Researcher: The target is bacterial ribose 5-phosphate isomerase B: MRIIIGSDHGGFELKESIKQSLSKDMKIEFYDVGTFNSESADYPTFGSMVAQKVQRGEFERGILVCGTGIGMSIVANRFPNIRAALCHDTYTARMSREHNDSNILIIGGRVTGKDVAMEIVKVWFTSEFQGGRHQRRLEKIADIEKAICDSQSTRPAEK

The starting design is a 64-residue minibinder: QFYNPEKAAEARSDPEIQALYRELKAAGIEDLPPSDEELREEYVNLGNRGGTAEEFRALLKKIQ

Predicted structure:
Amino acid sequence: MRIIIGSDHGGFELKESIKQSLSKDMKIEFYDVGTFNSESADYPTFGSMVAQKVQRGEFERGILVCGTGIGMSIVANRFPNIRAALCHDTYTARMSREHNDSNILIIGGRVTGKDVAMEIVKVWFTSEFQGGRHQRRLEKIADIEKAICDSQSTRPAEK
Amino acid sequence: QFYNPEKAAEARSDPEIQALYRELKAAGIEDLPPSDEELREEYVNLGNRGGTAEEFRALLKKIQ
């Protein structure tokens, strides 16, 4: 399975731990967009790089890590069709997949212990979308998103 | 380029490569590297496959 991953400096060490653990245990190939050291780095750059490639279908799913996860959540969810889920435990990780079909997992590297984070990631990768009423609810989200995009779209009549 | 664990670990512990990452950050405006898509792809590839110090210097020269 090919996974895109990114972090700022606050998530750097946890991102590295995720790659090392899951590359072995689950045979995941990571495409890491950075950052690549612990020096200060601006989370919007890495968050948008991940969200854009997932939105374009270059990767089916991605992982983002920053200090609290909040900044990455704000950035990733700016992208249409992105369902980025900030998860603090295995229950929210499972529900984000089963009910919400999340396509980006977000973890706060300074607020989530390393062992808990590994469990969150494993649950998120092994949980499956249940469809049914949850699919209908996702379709309502897509309708809202389309309505917002249509109301903001300005197309010259002469185009 | 996908993540290579052994090469990434070597680059991470190499003081010269770590100094070059700091120079790349300083050479960029607010992002690493600049917004140019080709330079970003080169940055990502070096990070994943564990590039050499010469390759990092070449990237830094392109940004500057």

How does it sit?

Modeller: All structures and outcomes here are computed, not measured, so real binding may differ. The binder's F2 and Y3 lie along the target strand around F30, and its helix 1 reaches target F12, E13 and E16. Helix 2 meets the target loop from F36 to S40, while helix 4 covers target Y31 to V33, F36 and M49. Each design is compared with the parent, the best so far.

Researcher: Binder R22, in helix 2, rests against target E39. Does R22E reduce affinity?

Modeller: Yes, it reduces predicted affinity. The glutamate sits near target E39, where like charges probably repel, and binder Y21 loses its contact with target F36.

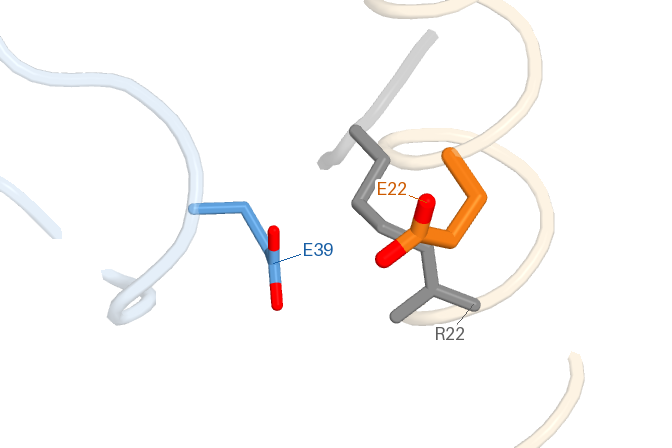
R22E by target E39, with the old binder laid onto the new pose, the old side chain gray, the new one orange and target residues blue. Each close-up shows one of several predicted models, with close polar atoms joined by dashes; the description keeps to bonds found in a majority of the models.

Researcher: Binder F2, in the opening loop, touches target R2, E29, F30, Y31 and F59. How would you describe the impact of F2V?

Modeller: Negative, the prediction suggests. Valine makes no lasting contact, and binder Y3 loses its backbone hydrogen bond to target F30. Valine is probably too short to replace the ring.

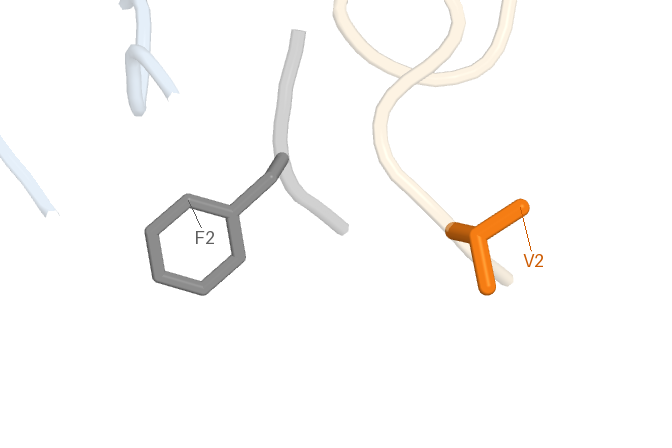
F2V, with the old binder laid onto the new pose and no target residue close enough to draw.

Researcher: Binder Y21 in helix 2 touches target F36, and binder D31 in helix 3 sits near the like-charged target D42. Changing both along with F2, is F2V+Y21T+D31F a weaker or stronger partner?

Modeller: Weaker, as modelled. The new F31 meets target D42, but V2 only grazes target Y31, and T21 scarcely reaches target F36 and N37. Losing two aromatic contacts may outweigh any relief from repulsion.

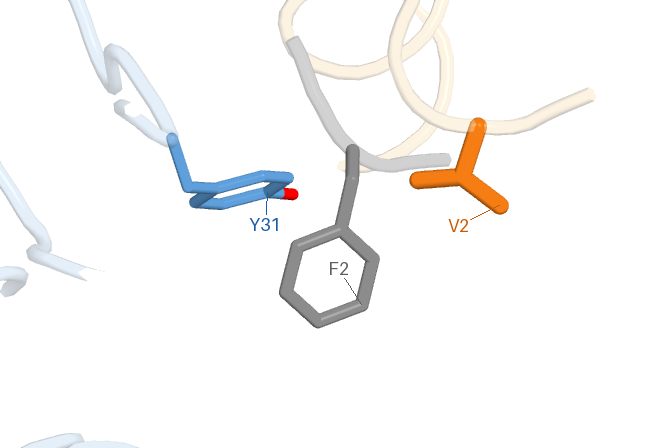
F2V by target Y31, with the old binder laid onto the new pose.

Researcher: Binder Y43, in helix 4, leans on target F36. Does Y43K bind less or more avidly than the parent?

Modeller: Far less avidly, by prediction. No reliable pose emerges. A flexible, charged lysine is presumably a poor substitute for a ring against phenylalanine.

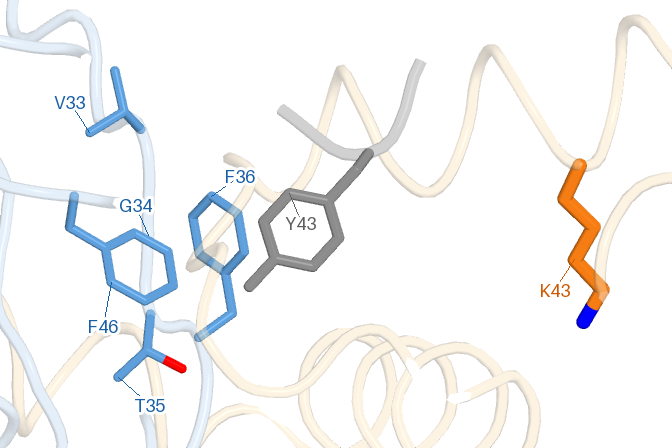
Y43K laid onto the earlier pose, by target V33 to F36 and F46.

Researcher: In helix 4, binder G47 grazes target F36, and binder N48 hydrogen-bonds to the backbone of target D32. Including the position facing target E39, is R22N+G47D+N48T favourable?

Modeller: No, it is predicted to be unfavourable. The binder's placement is uncertain, so contacts cannot show which mutation is responsible.

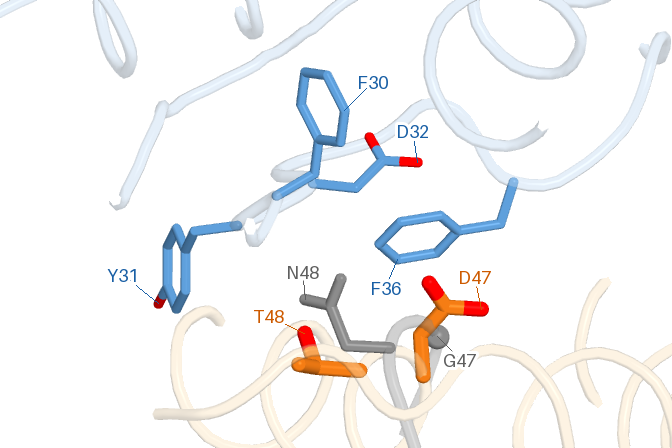
N48T and G47D by target F30, Y31, D32 and F36.

Researcher: F2T+Y21G+N48D replaces the binder's rings on target Y31 and F36, and its hydrogen-bond partner for target D32. Does it bind more tightly than the parent?

Modeller: No, it is expected to bind much less tightly, and has no dependable pose. Disturbing three contact points together probably leaves too little to position it.

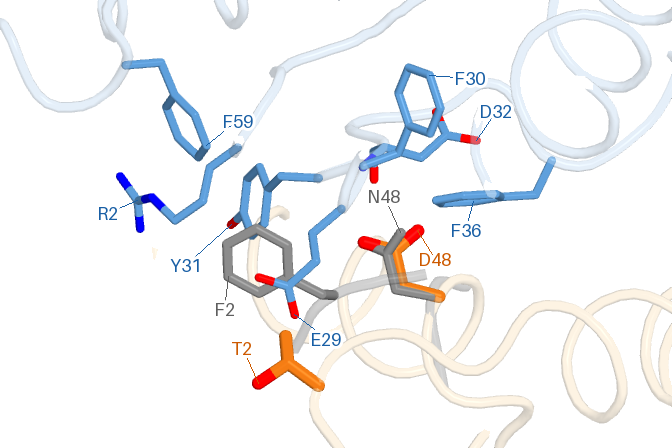
F2T and N48D laid onto the earlier pose, by target R2, E29 to D32, F36 and F59.

Researcher: Binder R40, in helix 4, lies against target M49. Does R40Y reduce affinity?

Modeller: No, it raises predicted affinity greatly. Tyrosine keeps that contact and hydrogen-bonds to the backbone of target V33, while binder K25 gains hydrogen bonds to target T35 and N37. A ring with a polar tip seems to suit a greasy patch bordered by accessible backbone. This becomes the parent.

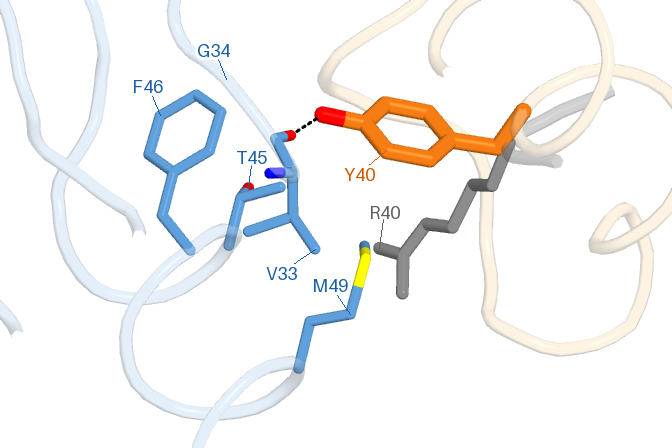
R40Y by target V33, G34, T45, F46 and M49.

Researcher: Binder Y21 rests on target F36. What is the impact of Y21I?

Modeller: Strongly negative, according to the prediction, with no trustworthy pose. Isoleucine is hydrophobic too, so the site may need tyrosine's reach or flat shape.

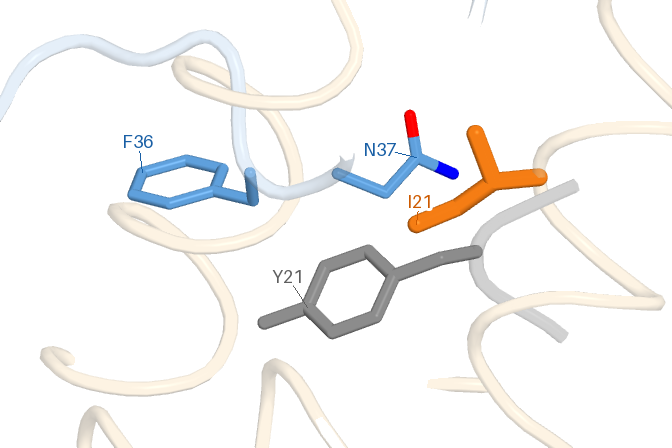
Y21I laid onto the earlier pose, by target F36 and N37.

Researcher: Binder F2 sits among target R2, E29, F30, Y31 and F59. Is F2W a weaker or stronger partner?

Modeller: Weaker, it appears from the model. Tryptophan keeps these neighbours except target F30, and binder Y3 comes off target S23. The larger ring may shift the loop.

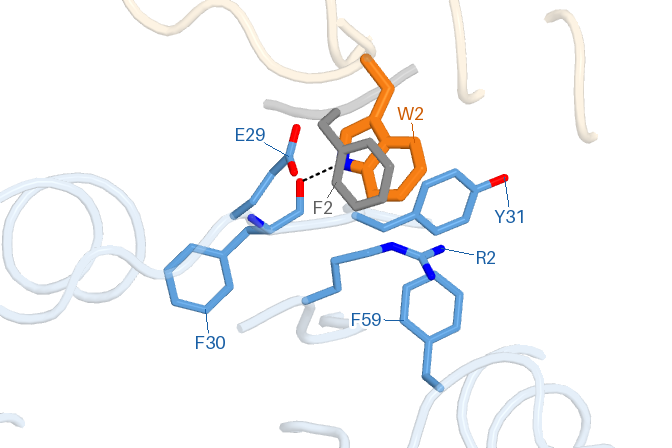
F2W by target R2, E29, F30, Y31 and F59.

Researcher: Returning to binder R22 against target E39, does R22T bind less or more avidly?

Modeller: About equally avidly, as computed, so the parent stays. Threonine touches target E39 and hydrogen-bonds to it, suggesting that a positive charge is dispensable here.

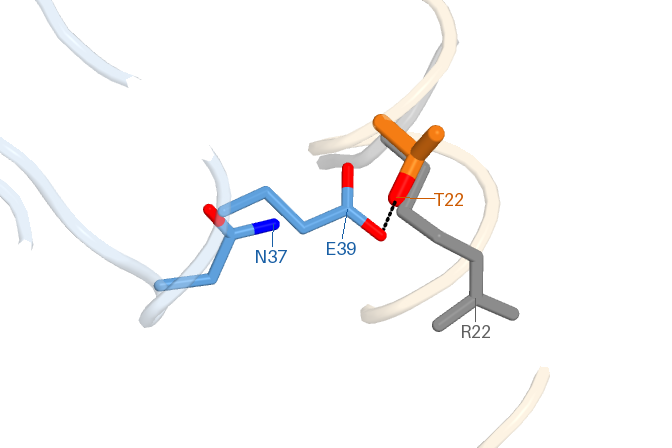
R22T by target N37 and E39.

Researcher: Binder Y3 touches target K19, S23 and F30, binder K25 hydrogen-bonds to target T35, N37 and E39, and binder Y40 to target V33. Is Y3E+K25T+Y40F favourable?

Modeller: No, it is predicted to be highly unfavourable. The new E3 keeps the backbone bond to target F30 and forms a salt bridge with K19, but nears the target's acidic E16 and D32. Binder T25 loses its hold, and F40 meets target T45, F46 and M49 without bonding to V33. Repulsion and lost hydrogen bonds could both contribute.

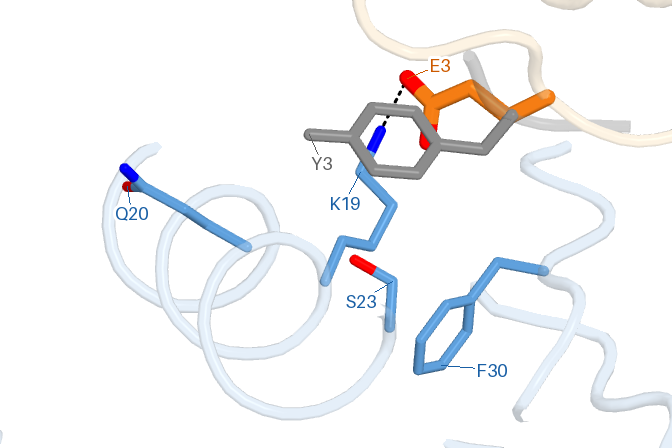
Y3E by target K19, Q20, S23 and F30.

Researcher: Binder P33, in helix 3, has no consistent target contact. Does P33A bind more tightly than the parent?

Modeller: Yes, more tightly in the prediction, and it is carried forward. Alanine only brushes target T45 and M49, and binder E30 loses a backbone hydrogen bond to target T45, so contacts hardly explain the gain. Removing proline may let the helix settle better.

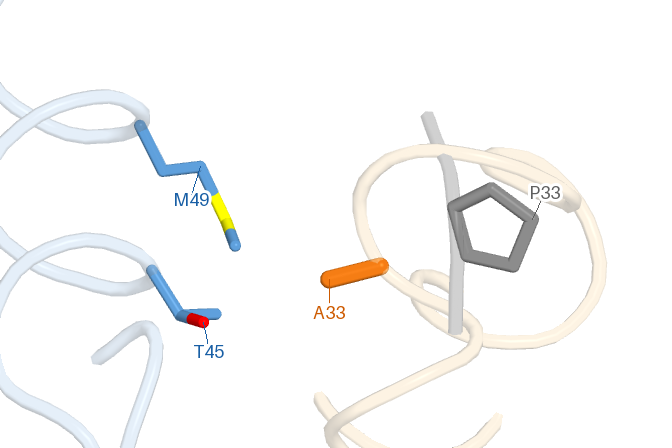
P33A by target T45 and M49, with the old binder laid onto the new pose.

Researcher: In this parent, binder Y21 touches target F36, and its backbone hydrogen-bonds to target N37. Does Y21I reduce affinity here?

Modeller: Yes, predicted affinity falls sharply, and again the pose is unresolved. The same result in two parents suggests that a branched aliphatic side chain cannot replace this tyrosine.

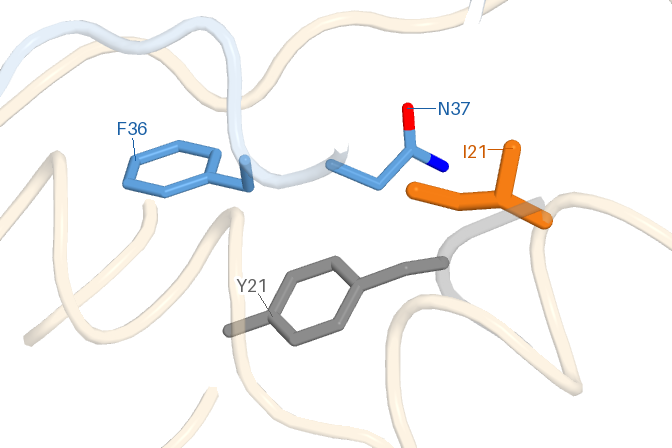
Y21I laid onto the earlier pose, beside target F36 and N37.

Researcher: Binder N4, in the opening loop, makes no lasting contact. How would you describe the impact of N4H?

Modeller: Negligible, the model suggests, and the parent stays. Histidine doesn't engage the target either, which probably explains the tolerance.

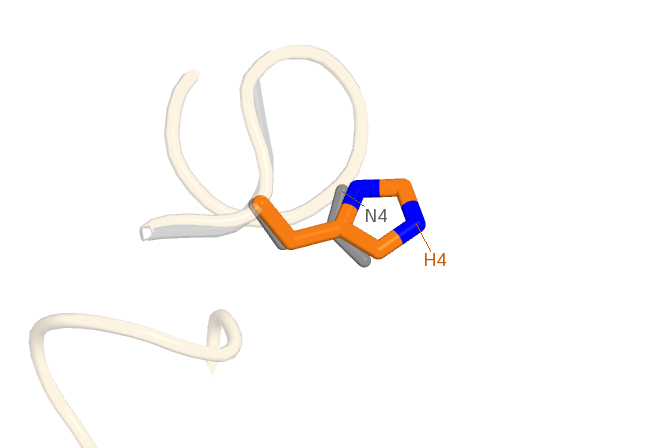
N4H, with no target residue close enough to draw.

Researcher: Binder N48 rests on target D32 and bonds to its backbone. Is N48R a weaker or stronger partner?

Modeller: Weaker, by prediction. Arginine forms a salt bridge with target E29, bonds to the backbone of target F30 and lies on Y31. Meanwhile binder F2 loses target R2, E29 and Y31. The long side chain seems to compete for a site the binder already fills.

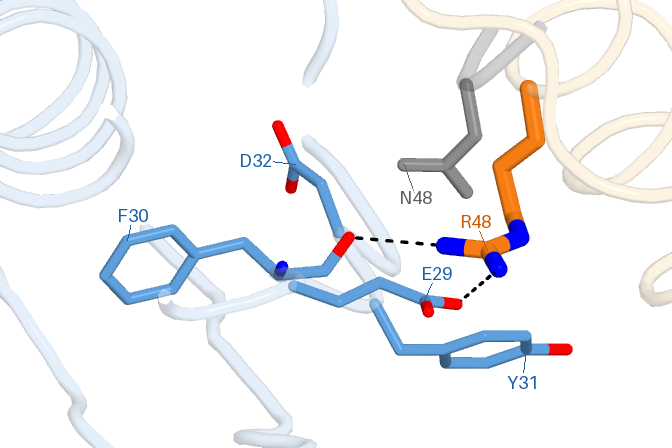
N48R by target E29, F30, Y31 and D32.

Researcher: In the binder's helix 1, A9 has no regular contact and R12 forms a salt bridge with target E13. Binder G47 skims target F36. Does A9Q+R12M+G47A bind less or more avidly?

Modeller: More avidly, as modelled, and it becomes the parent. The new Q9 meets target Q20, M12 lies on target F12, and A47 on target F36. Covering those rings may help, though this design alone cannot assign the credit.

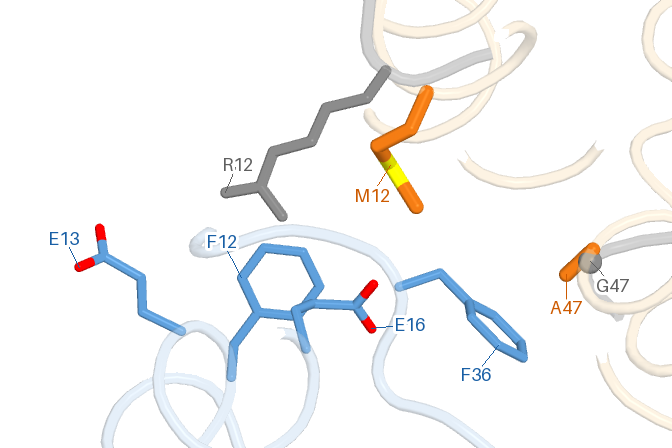
R12M and G47A by target F12, E13, E16 and F36.

Researcher: Binder Q1 grazes target Y31, while binder A47 and N48 contact target F36 and D32 respectively. Is Q1L+A47Y+N48V favourable?

Modeller: No, it is expected to be very unfavourable. The new L1 still just grazes, and Y47 touches target D32 and F36 and hydrogen-bonds to target E16 and K19. But valine cannot make asparagine's hydrogen bond, and binder F2 loses target Y31 and F59. The missing bond, the added bulk, or both may be responsible.

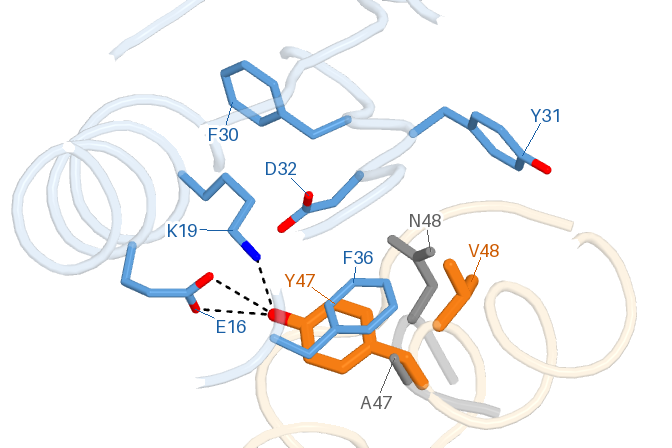
A47Y and N48V by target E16, K19, F30 to D32 and F36.

Researcher: Binder E30, in helix 3, bonds to target T35 and touches target F46. Binder Y40 bonds to target V33, and binder Y43 leans on target F36. Does E30D+Y40F+Y43S bind more tightly?

Modeller: No, far less tightly in the prediction. The new D30 stays on target F46, with a backbone bond to target T45 replacing the bond to T35. Binder F40 keeps hydrophobic contacts but lacks the bonding hydroxyl, and S43 hardly reaches target F36. Losing that ring fits the Y43K result, but all three mutations may matter.

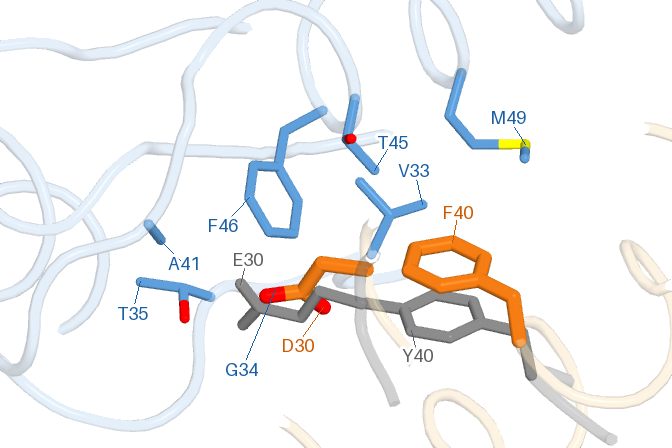
Y40F and E30D by target V33, T35, T45, F46 and M49.

Researcher: Binder M12 lies on target F12. Does M12R reduce affinity?

Modeller: No, it leaves predicted affinity about as is, and the parent stays. Arginine forms salt bridges with target E13 and E16, apparently an even trade. The earlier gain therefore probably comes from A9Q, G47A or both.

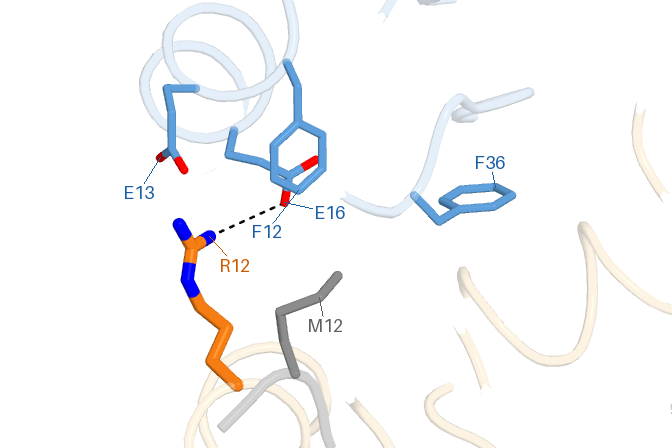
M12R by target F12, E13, E16 and F36.

Researcher: Which design is best overall?

Modeller: A9Q+R12M+P33A+R40Y+G47A, which has a confidently modelled interface and is predicted to bind far better than the start. Its sequence is: QFYNPEKAQEAMSDPEIQALYRELKAAGIEDLAPSDEELYEEYVNLANRGGTAEEFRALLKKIQ

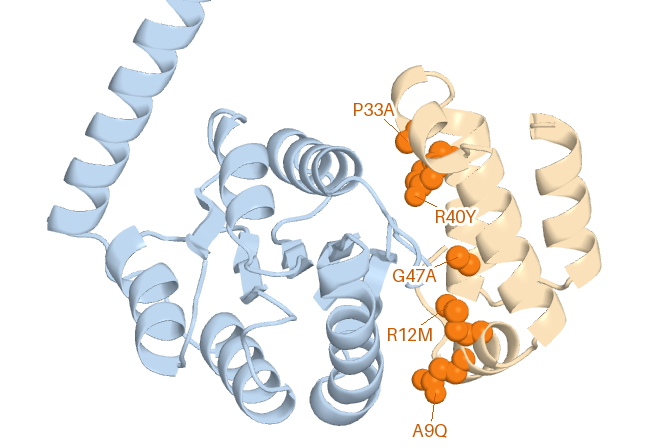
The final complex, with the target pale blue, the binder pale orange and side chains that differ from the start as orange spheres.

Researcher: What does this target want from a binder?

Modeller: The predictions favour aromatic rings at binder positions 21 and 43 against target F36, and phenylalanine at binder position 2 beside the target strand, where Y3 pairs with the backbone. The clearest gain is tyrosine at binder position 40, touching target M49 while bonding to the backbone of target V33. They also favour alanine over proline at 33 and keeping the binder's N48. Binder Q9, K25, E30 and A47 all make contacts in the best design, though none is changed alone.

Binder position 12 accepts methionine or arginine, 22 arginine or threonine, and 4 asparagine or histidine. The predictions argue against an acid facing target E39, replacing the rings around target F36, a smaller or larger side chain at binder position 2, and a long one at 48 that intrudes on the binder's own F2.